Biochemist: What surface of the target does this nanobody cover?

Structural biologist: A largely hydrophobic patch on a LexA repressor DNA-binding domain-containing protein, formed by helices and a connecting loop, with acidic residues at its edges. All structures and outcomes here are computed, with each edit's effect inferred from a predicted interface rather than measured.

Biochemist: The target sequence is: MAQSTVRPKNYTDEMVTTMHTQYTANPTRETVDELAEQFGKSVRSIIAKLSREGIYVAQPRVTKTGEPVVRKAELVSQLNEHFGEEFPTLIKASKVDLQNLLDAIS

The starting binder is: QVKLEESGGGLVQAGRSLRLSCAASEHLSSFLFMGWFRQAPGKERESVAVITISGGRTSYADSVKGRFTISRDNAKKTLYLQMNSLKPEDTAVYYCAAVRNGSRLTWSWGQGTQVTVSS

This is the structural model for those sequences.
Amino acid sequence: MAQSTVRPKNYTDEMVTTMHTQYTANPTRETVDELAEQFGKSVRSIIAKLSREGIYVAQPRVTKTGEPVVRKAELVSQLNEHFGEEFPTLIKASKVDLQNLLDAIS
Amino acid sequence: QVKLEESGGGLVQAGRSLRLSCAASEHLSSFLFMGWFRQAPGKERESVAVITISGGRTSYADSVKGRFTISRDNAKKTLYLQMNSLKPEDTAVYYCAAVRNGSRLTWSWGQGTQVTVSS
């Protein structure tokens, strides 16, 4: 005997449609915050649902002061792109030295 | 320690040309980058032209593109900046600079040479 246990959906079909429409139009943290307020859900819940829907765009990491975390590989990639040449040994330099190089040539 | 010595600066009329030279104390193959920077009174030092020593790729500030050319002569251990169609705005102290190939990637600087462009 099949027993149907109806649980309230955490997200209704109408909510999911709204999430898709609004988030794909403007995939920012502000849109996540607006959806959370509109639906009465936590930001974590909104992000998890957007991820399950396959549309979430990860936000860049930031330092404690709000600055983006920049990886050495990205700095090396910017230098390679700037000159149109690959520099395989640059990854061995410190992040500070790589940033100072980019700053000097910009 | 790397030594870089600039020469060729001076007073020149607008529209004329100058060629700057920078003699290095060692073979240029020991460097990853070499370049010319300039600093006008009361302004920050700015990049003018940079060359990659291995690949010979060049980068120029927008304000000098088409007028300035960076080059080098490995046999003479010398970096050059050919400056054509000079403008009063090009007036500055010009510095030769280099980054040694290695794990510490910091610029070494020459003493600077004054370029003054009169209208």

How do they meet?

Structural biologist: Numbering each chain sequentially, without an antibody scheme, binder F33 lies against target F83, F87 and L101. CDR2 covers target H82 through E85, while CDR3 reaches L90, A93, D97, L101 and A104. Each trial is compared with the baseline, the best design so far.

Biochemist: Take binder edits L32F and V99M together. Is the predicted effect on affinity enhancing, neutral or detrimental?

Structural biologist: Detrimental. In CDR1, L32 grazes target F87 and L90, and in CDR3, V99 rests on target L101. The variant has no reliable pose, so crowding by the larger side chains is only a guess.

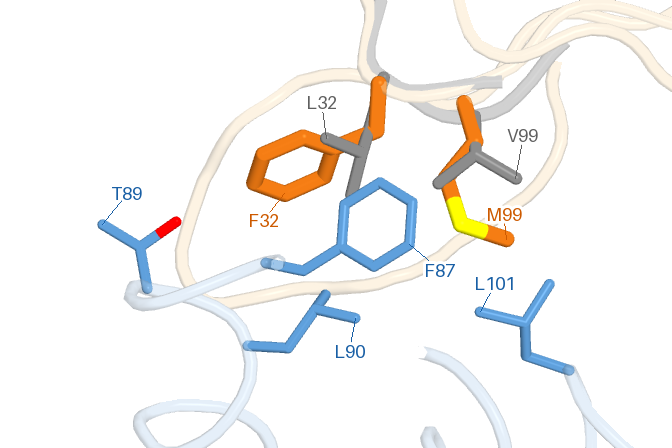
L32F and V99M near target F87, T89, L90 and L101, with old side chains gray, new ones orange and target residues blue. The close-ups each come from a single predicted structure, whose polar contacts are dashed; a bond that most other predictions lack is treated as absent in the text.

Biochemist: Is the L32I, W107F variant expected to bind worse?

Structural biologist: Yes, worse. I32 settles against target L90, and F107 in CDR3 keeps tryptophan's contacts with target L101 and A104. Binder N101 gains contacts, while R57 loses target F83. A smaller ring may cover less surface, but neither edit is isolated.

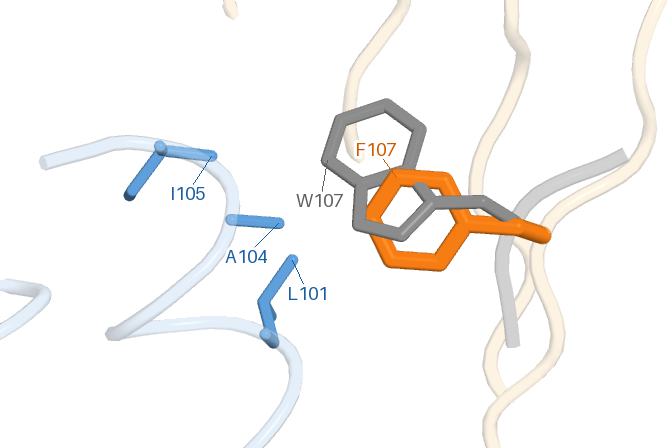
W107F beside target L101, A104 and I105.

Biochemist: After R57H and L105Y, is the binder predicted to attach better?

Structural biologist: No, far less well. R57 in CDR2 touches target F83 and E85 and hydrogen-bonds to the G84 backbone. L105 in CDR3 nestles against target L90, A93 and L101, with a backbone hydrogen bond to D97. Tyrosine may be too bulky there, but no dependable pose emerges to show it.

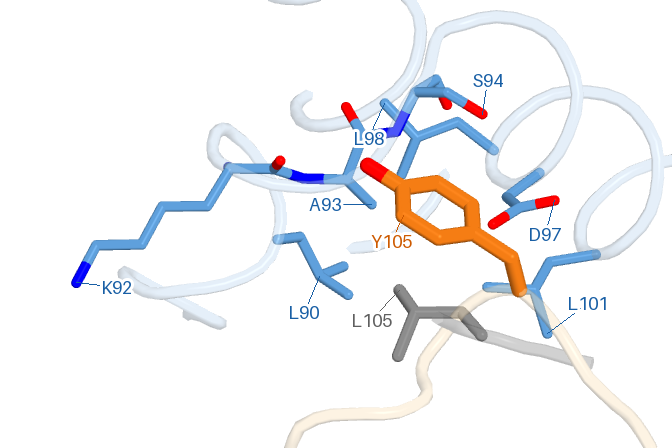
L105Y laid onto the baseline pose, near target L90, A93, D97 and L101.

Biochemist: Does R57N outperform the baseline in predicted binding?

Structural biologist: Yes, it does. Asparagine trades arginine's contacts for a hydrogen bond to target E85, whose carboxylate is a natural partner for an amide donor. That may explain the gain in this background. R57N enters the baseline.

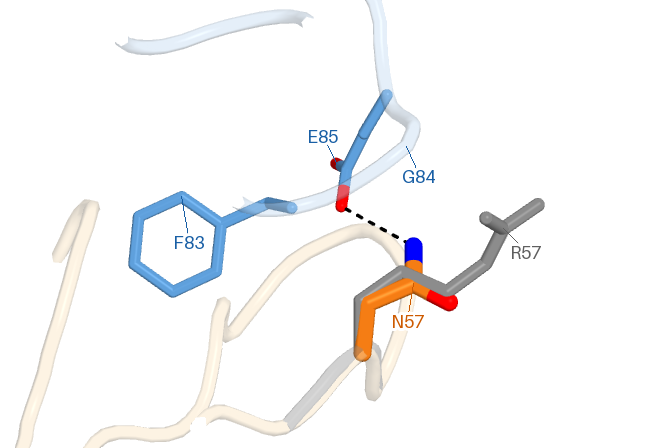
R57N near target F83, G84 and E85, with the old binder laid onto the new pose.

Biochemist: How would you classify the computed effect of R100S with N101M?

Structural biologist: Enhancing. Neither CDR3 residue has a steady target contact beforehand, and S100 still has none, but M101 stretches across target T89, K92 and A93. Binder L32 also meets target L90, while L105 loses its bond to D97. Methionine's added packing plausibly helps, though the serine may contribute. Both edits carry forward.

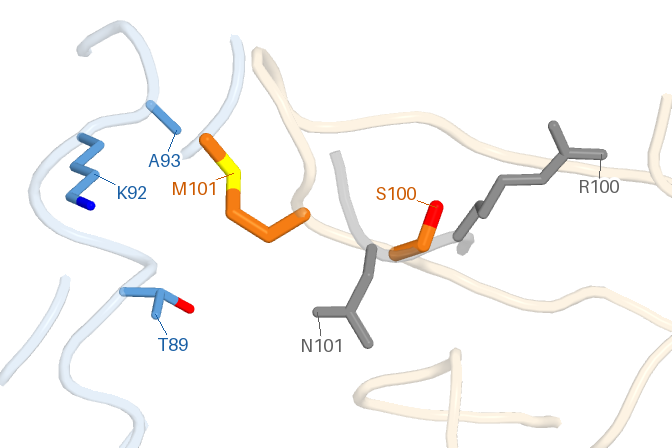
N101M and R100S near target T89, K92 and A93.

Biochemist: Is M101L going to weaken predicted binding?

Structural biologist: No, it binds about equally in the prediction. Leucine keeps target T89 but loses K92 and A93, while binder L105 picks up target D97. Methionine's full reach seems dispensable, though the baseline keeps it.

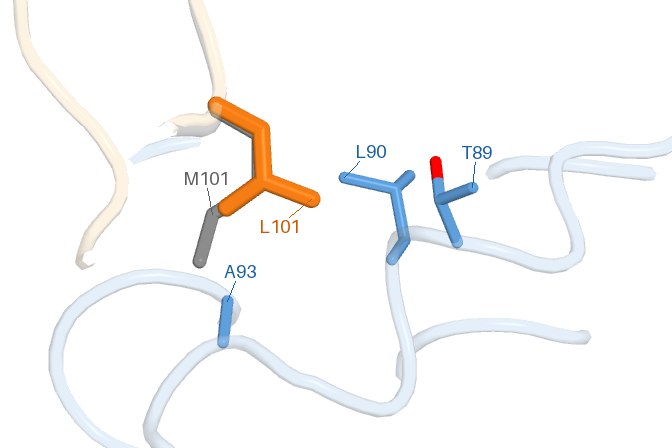
M101L near target T89, L90 and A93, with the old binder laid onto the new pose.

Biochemist: With L32Y, should we expect better attachment than before?

Structural biologist: No, poorer. Tyrosine retains target L90 and adds a hydrogen bond to T89, and binder L105 gains contacts. However, binder F33 loses target F83, and M101 loses T89 and K92. The ring may disturb its neighbors more than the new bond repays.

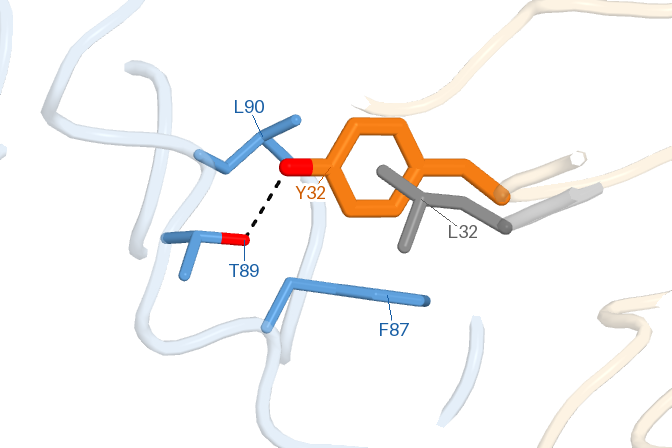
L32Y beside target F87, T89 and L90.

Biochemist: Does T52M with S54Y beat the baseline in modelled binding?

Structural biologist: No, it falls far short. In CDR2, T52 fits against target F83, E85 and F87 and hydrogen-bonds to E85, which S54 only brushes. Methionine lacks threonine's hydroxyl, and both edits add bulk. Either could matter, and the variant's placement is too uncertain to tell.

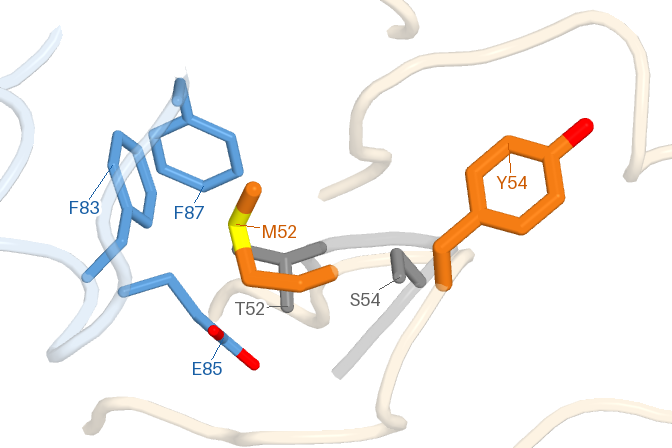
T52M and S54Y near target F83, E85 and F87.

Biochemist: Is the reversal N57R predicted to be enhancing, neutral or detrimental?

Structural biologist: Neutral. Arginine gives up the hydrogen bond to target E85 but recovers F83 and the bond to the G84 backbone. Asparagine's earlier advantage apparently depends on the surrounding sequence. N57 stays.

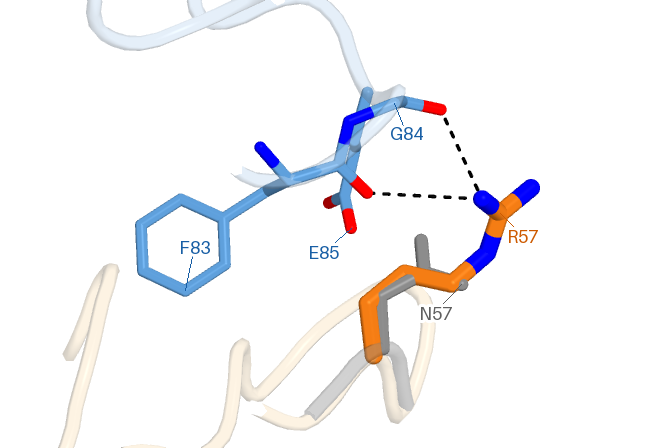
N57R beside target F83, G84 and E85.

Biochemist: Is the G55N variant expected to bind worse?

Structural biologist: Yes, far worse, with no trustworthy pose. The backbone of G55 in CDR2 hydrogen-bonds to target E85. Glycine permits tight turns and close approaches, so a side chain may distort the loop or obstruct that bond.

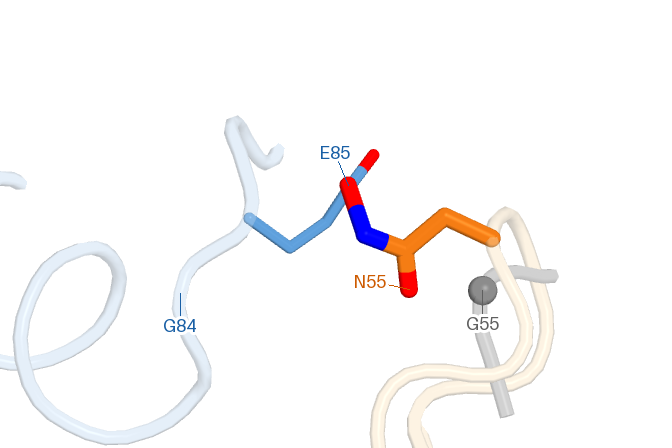
G55N near target G84 and E85.

Biochemist: Do F33Y and S54L improve predicted attachment?

Structural biologist: No, they weaken it greatly. F33 sits among target F83, F87 and L101, an oily setting where a hydroxyl could be costly to bury. Leucine also replaces a small polar residue beside target E85. The model cannot place this variant convincingly, so the cause stays open.

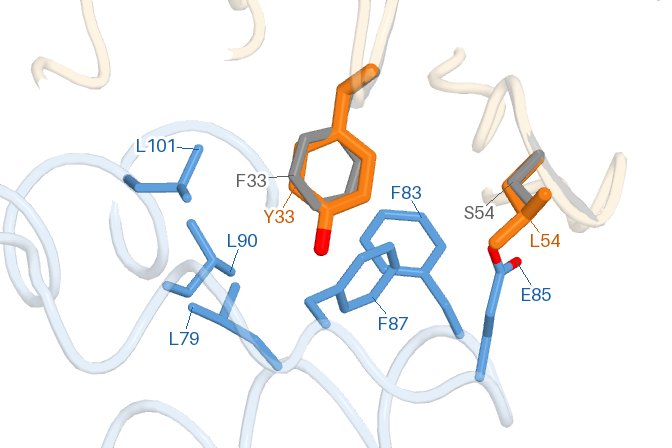
F33Y and S54L laid onto the baseline pose, near target F83, E85, F87 and L101.

Biochemist: Is L32H with M101L predicted to outperform the baseline?

Structural biologist: No, it underperforms. H32 still touches target L90, but L101 loses methionine's steady contacts, despite gains by binder S54 and L105. Since M101L alone is neutral, suspicion falls on the polar histidine ring, by itself or in combination.

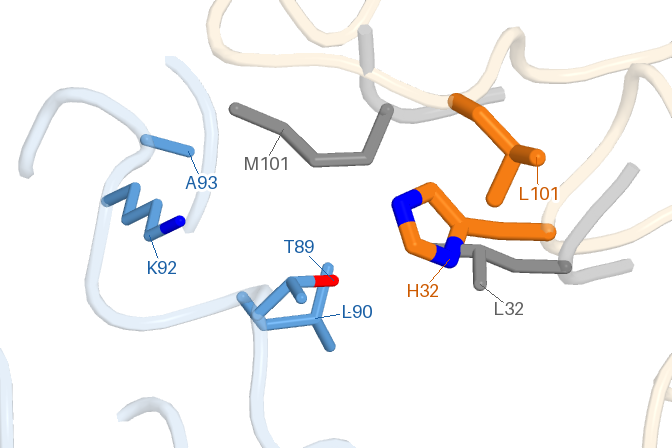
L32H and M101L near target T89, L90, K92 and A93.

Biochemist: How do L32I and S54E classify for predicted affinity?

Structural biologist: Enhancing. Isoleucine contacts target F87 as well as L90. Binder V99 regains target L101 and L105 meets D97, while S47 loses I105. E54 sits near target E85, where like charges should repel, so its contacts don't explain the gain. Better hydrophobic packing is plausible, but L32I also appears in the weaker W107F pair and is never tested alone. Both edits join the baseline.

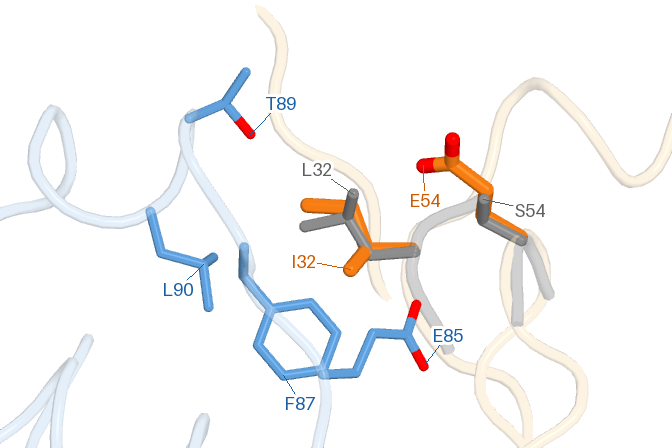
L32I and S54E near target E85, F87, T89 and L90.

Biochemist: Do T52M and N57H make modelled binding worse?

Structural biologist: Yes, much worse, and no reliable pose remains. Both edits replace residues that hydrogen-bond to target E85. Each substitution also appears in another very poor pair, which makes both suspect without isolating either.

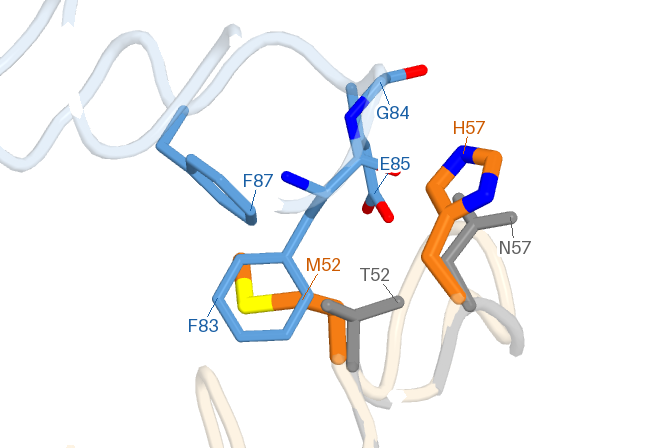
T52M and N57H laid onto the baseline pose, near target F83, G84, E85 and F87.

Biochemist: After I32F and F33I, is attachment expected to be better?

Structural biologist: No, far poorer. F32 keeps target F87 and L90. But where F33 spans target F83, F87, L90, L101 and I105, isoleucine merely skims F83, L101 and I105. Other contacts shift both ways. An underfilled hydrophobic center seems likely, though F32 may share the blame.

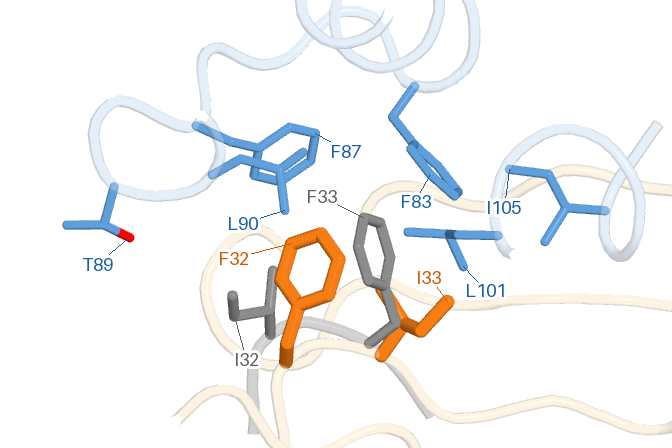
F33I and I32F near target F83, F87, L90, L101 and I105.

Biochemist: Does T52V outperform the baseline in computed binding?

Structural biologist: No, it underperforms by a wide margin. Valine has nearly threonine's shape and keeps target F83 and F87, but cannot hydrogen-bond to E85. Binder G55 loses its E85 bond too, and V99 loses target L101, although N57 finds the F83 backbone. The hydroxyl appears to anchor CDR2, which also fits the T52M results.

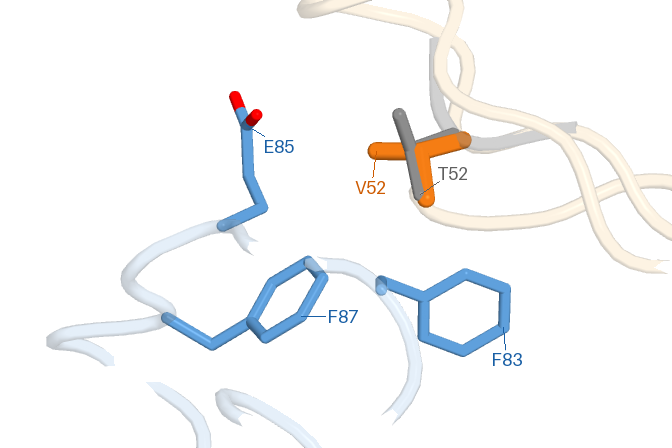
T52V beside target F83, E85 and F87.

Biochemist: Which design is best overall?

Structural biologist: The one carrying L32I, S54E, R57N, R100S and N101M. Its modelled interface is confident, and its predicted binding is far better than the start's.

Its sequence is: QVKLEESGGGLVQAGRSLRLSCAASEHLSSFIFMGWFRQAPGKERESVAVITIEGGNTSYADSVKGRFTISRDNAKKTLYLQMNSLKPEDTAVYYCAAVSMGSRLTWSWGQGTQVTVSS

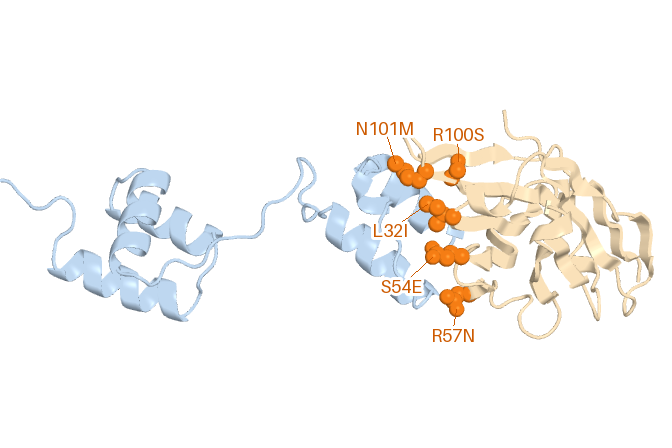
The final complex, with the target pale blue, the binder pale orange and side chains that differ from the start as orange spheres.

Biochemist: So what does this target want from a binder?

Structural biologist: The predictions favor a filled hydrophobic center with hydrogen bonds at its rim. Binder F33 supplies a nonpolar ring against target F83, F87 and L101, with an aliphatic residue at binder 32 covering L90. Target E85 is best met by the T52 hydroxyl and the G55 backbone, while binder 57 accepts asparagine or arginine. At binder 101, methionine or leucine can cover target T89.

The best design also keeps binder S59 bonded to target H82, R104 paired with D97, and V99, L105 and W107 packed along the helices, though none is tested alone. The predictions disfavor losing the hydroxyl at binder 52 or the glycine at 55. Less cleanly, since most evidence comes from paired edits, they argue against rings at 32, histidine at 57, bulky hydrophobic residues at 54, and replacing F33.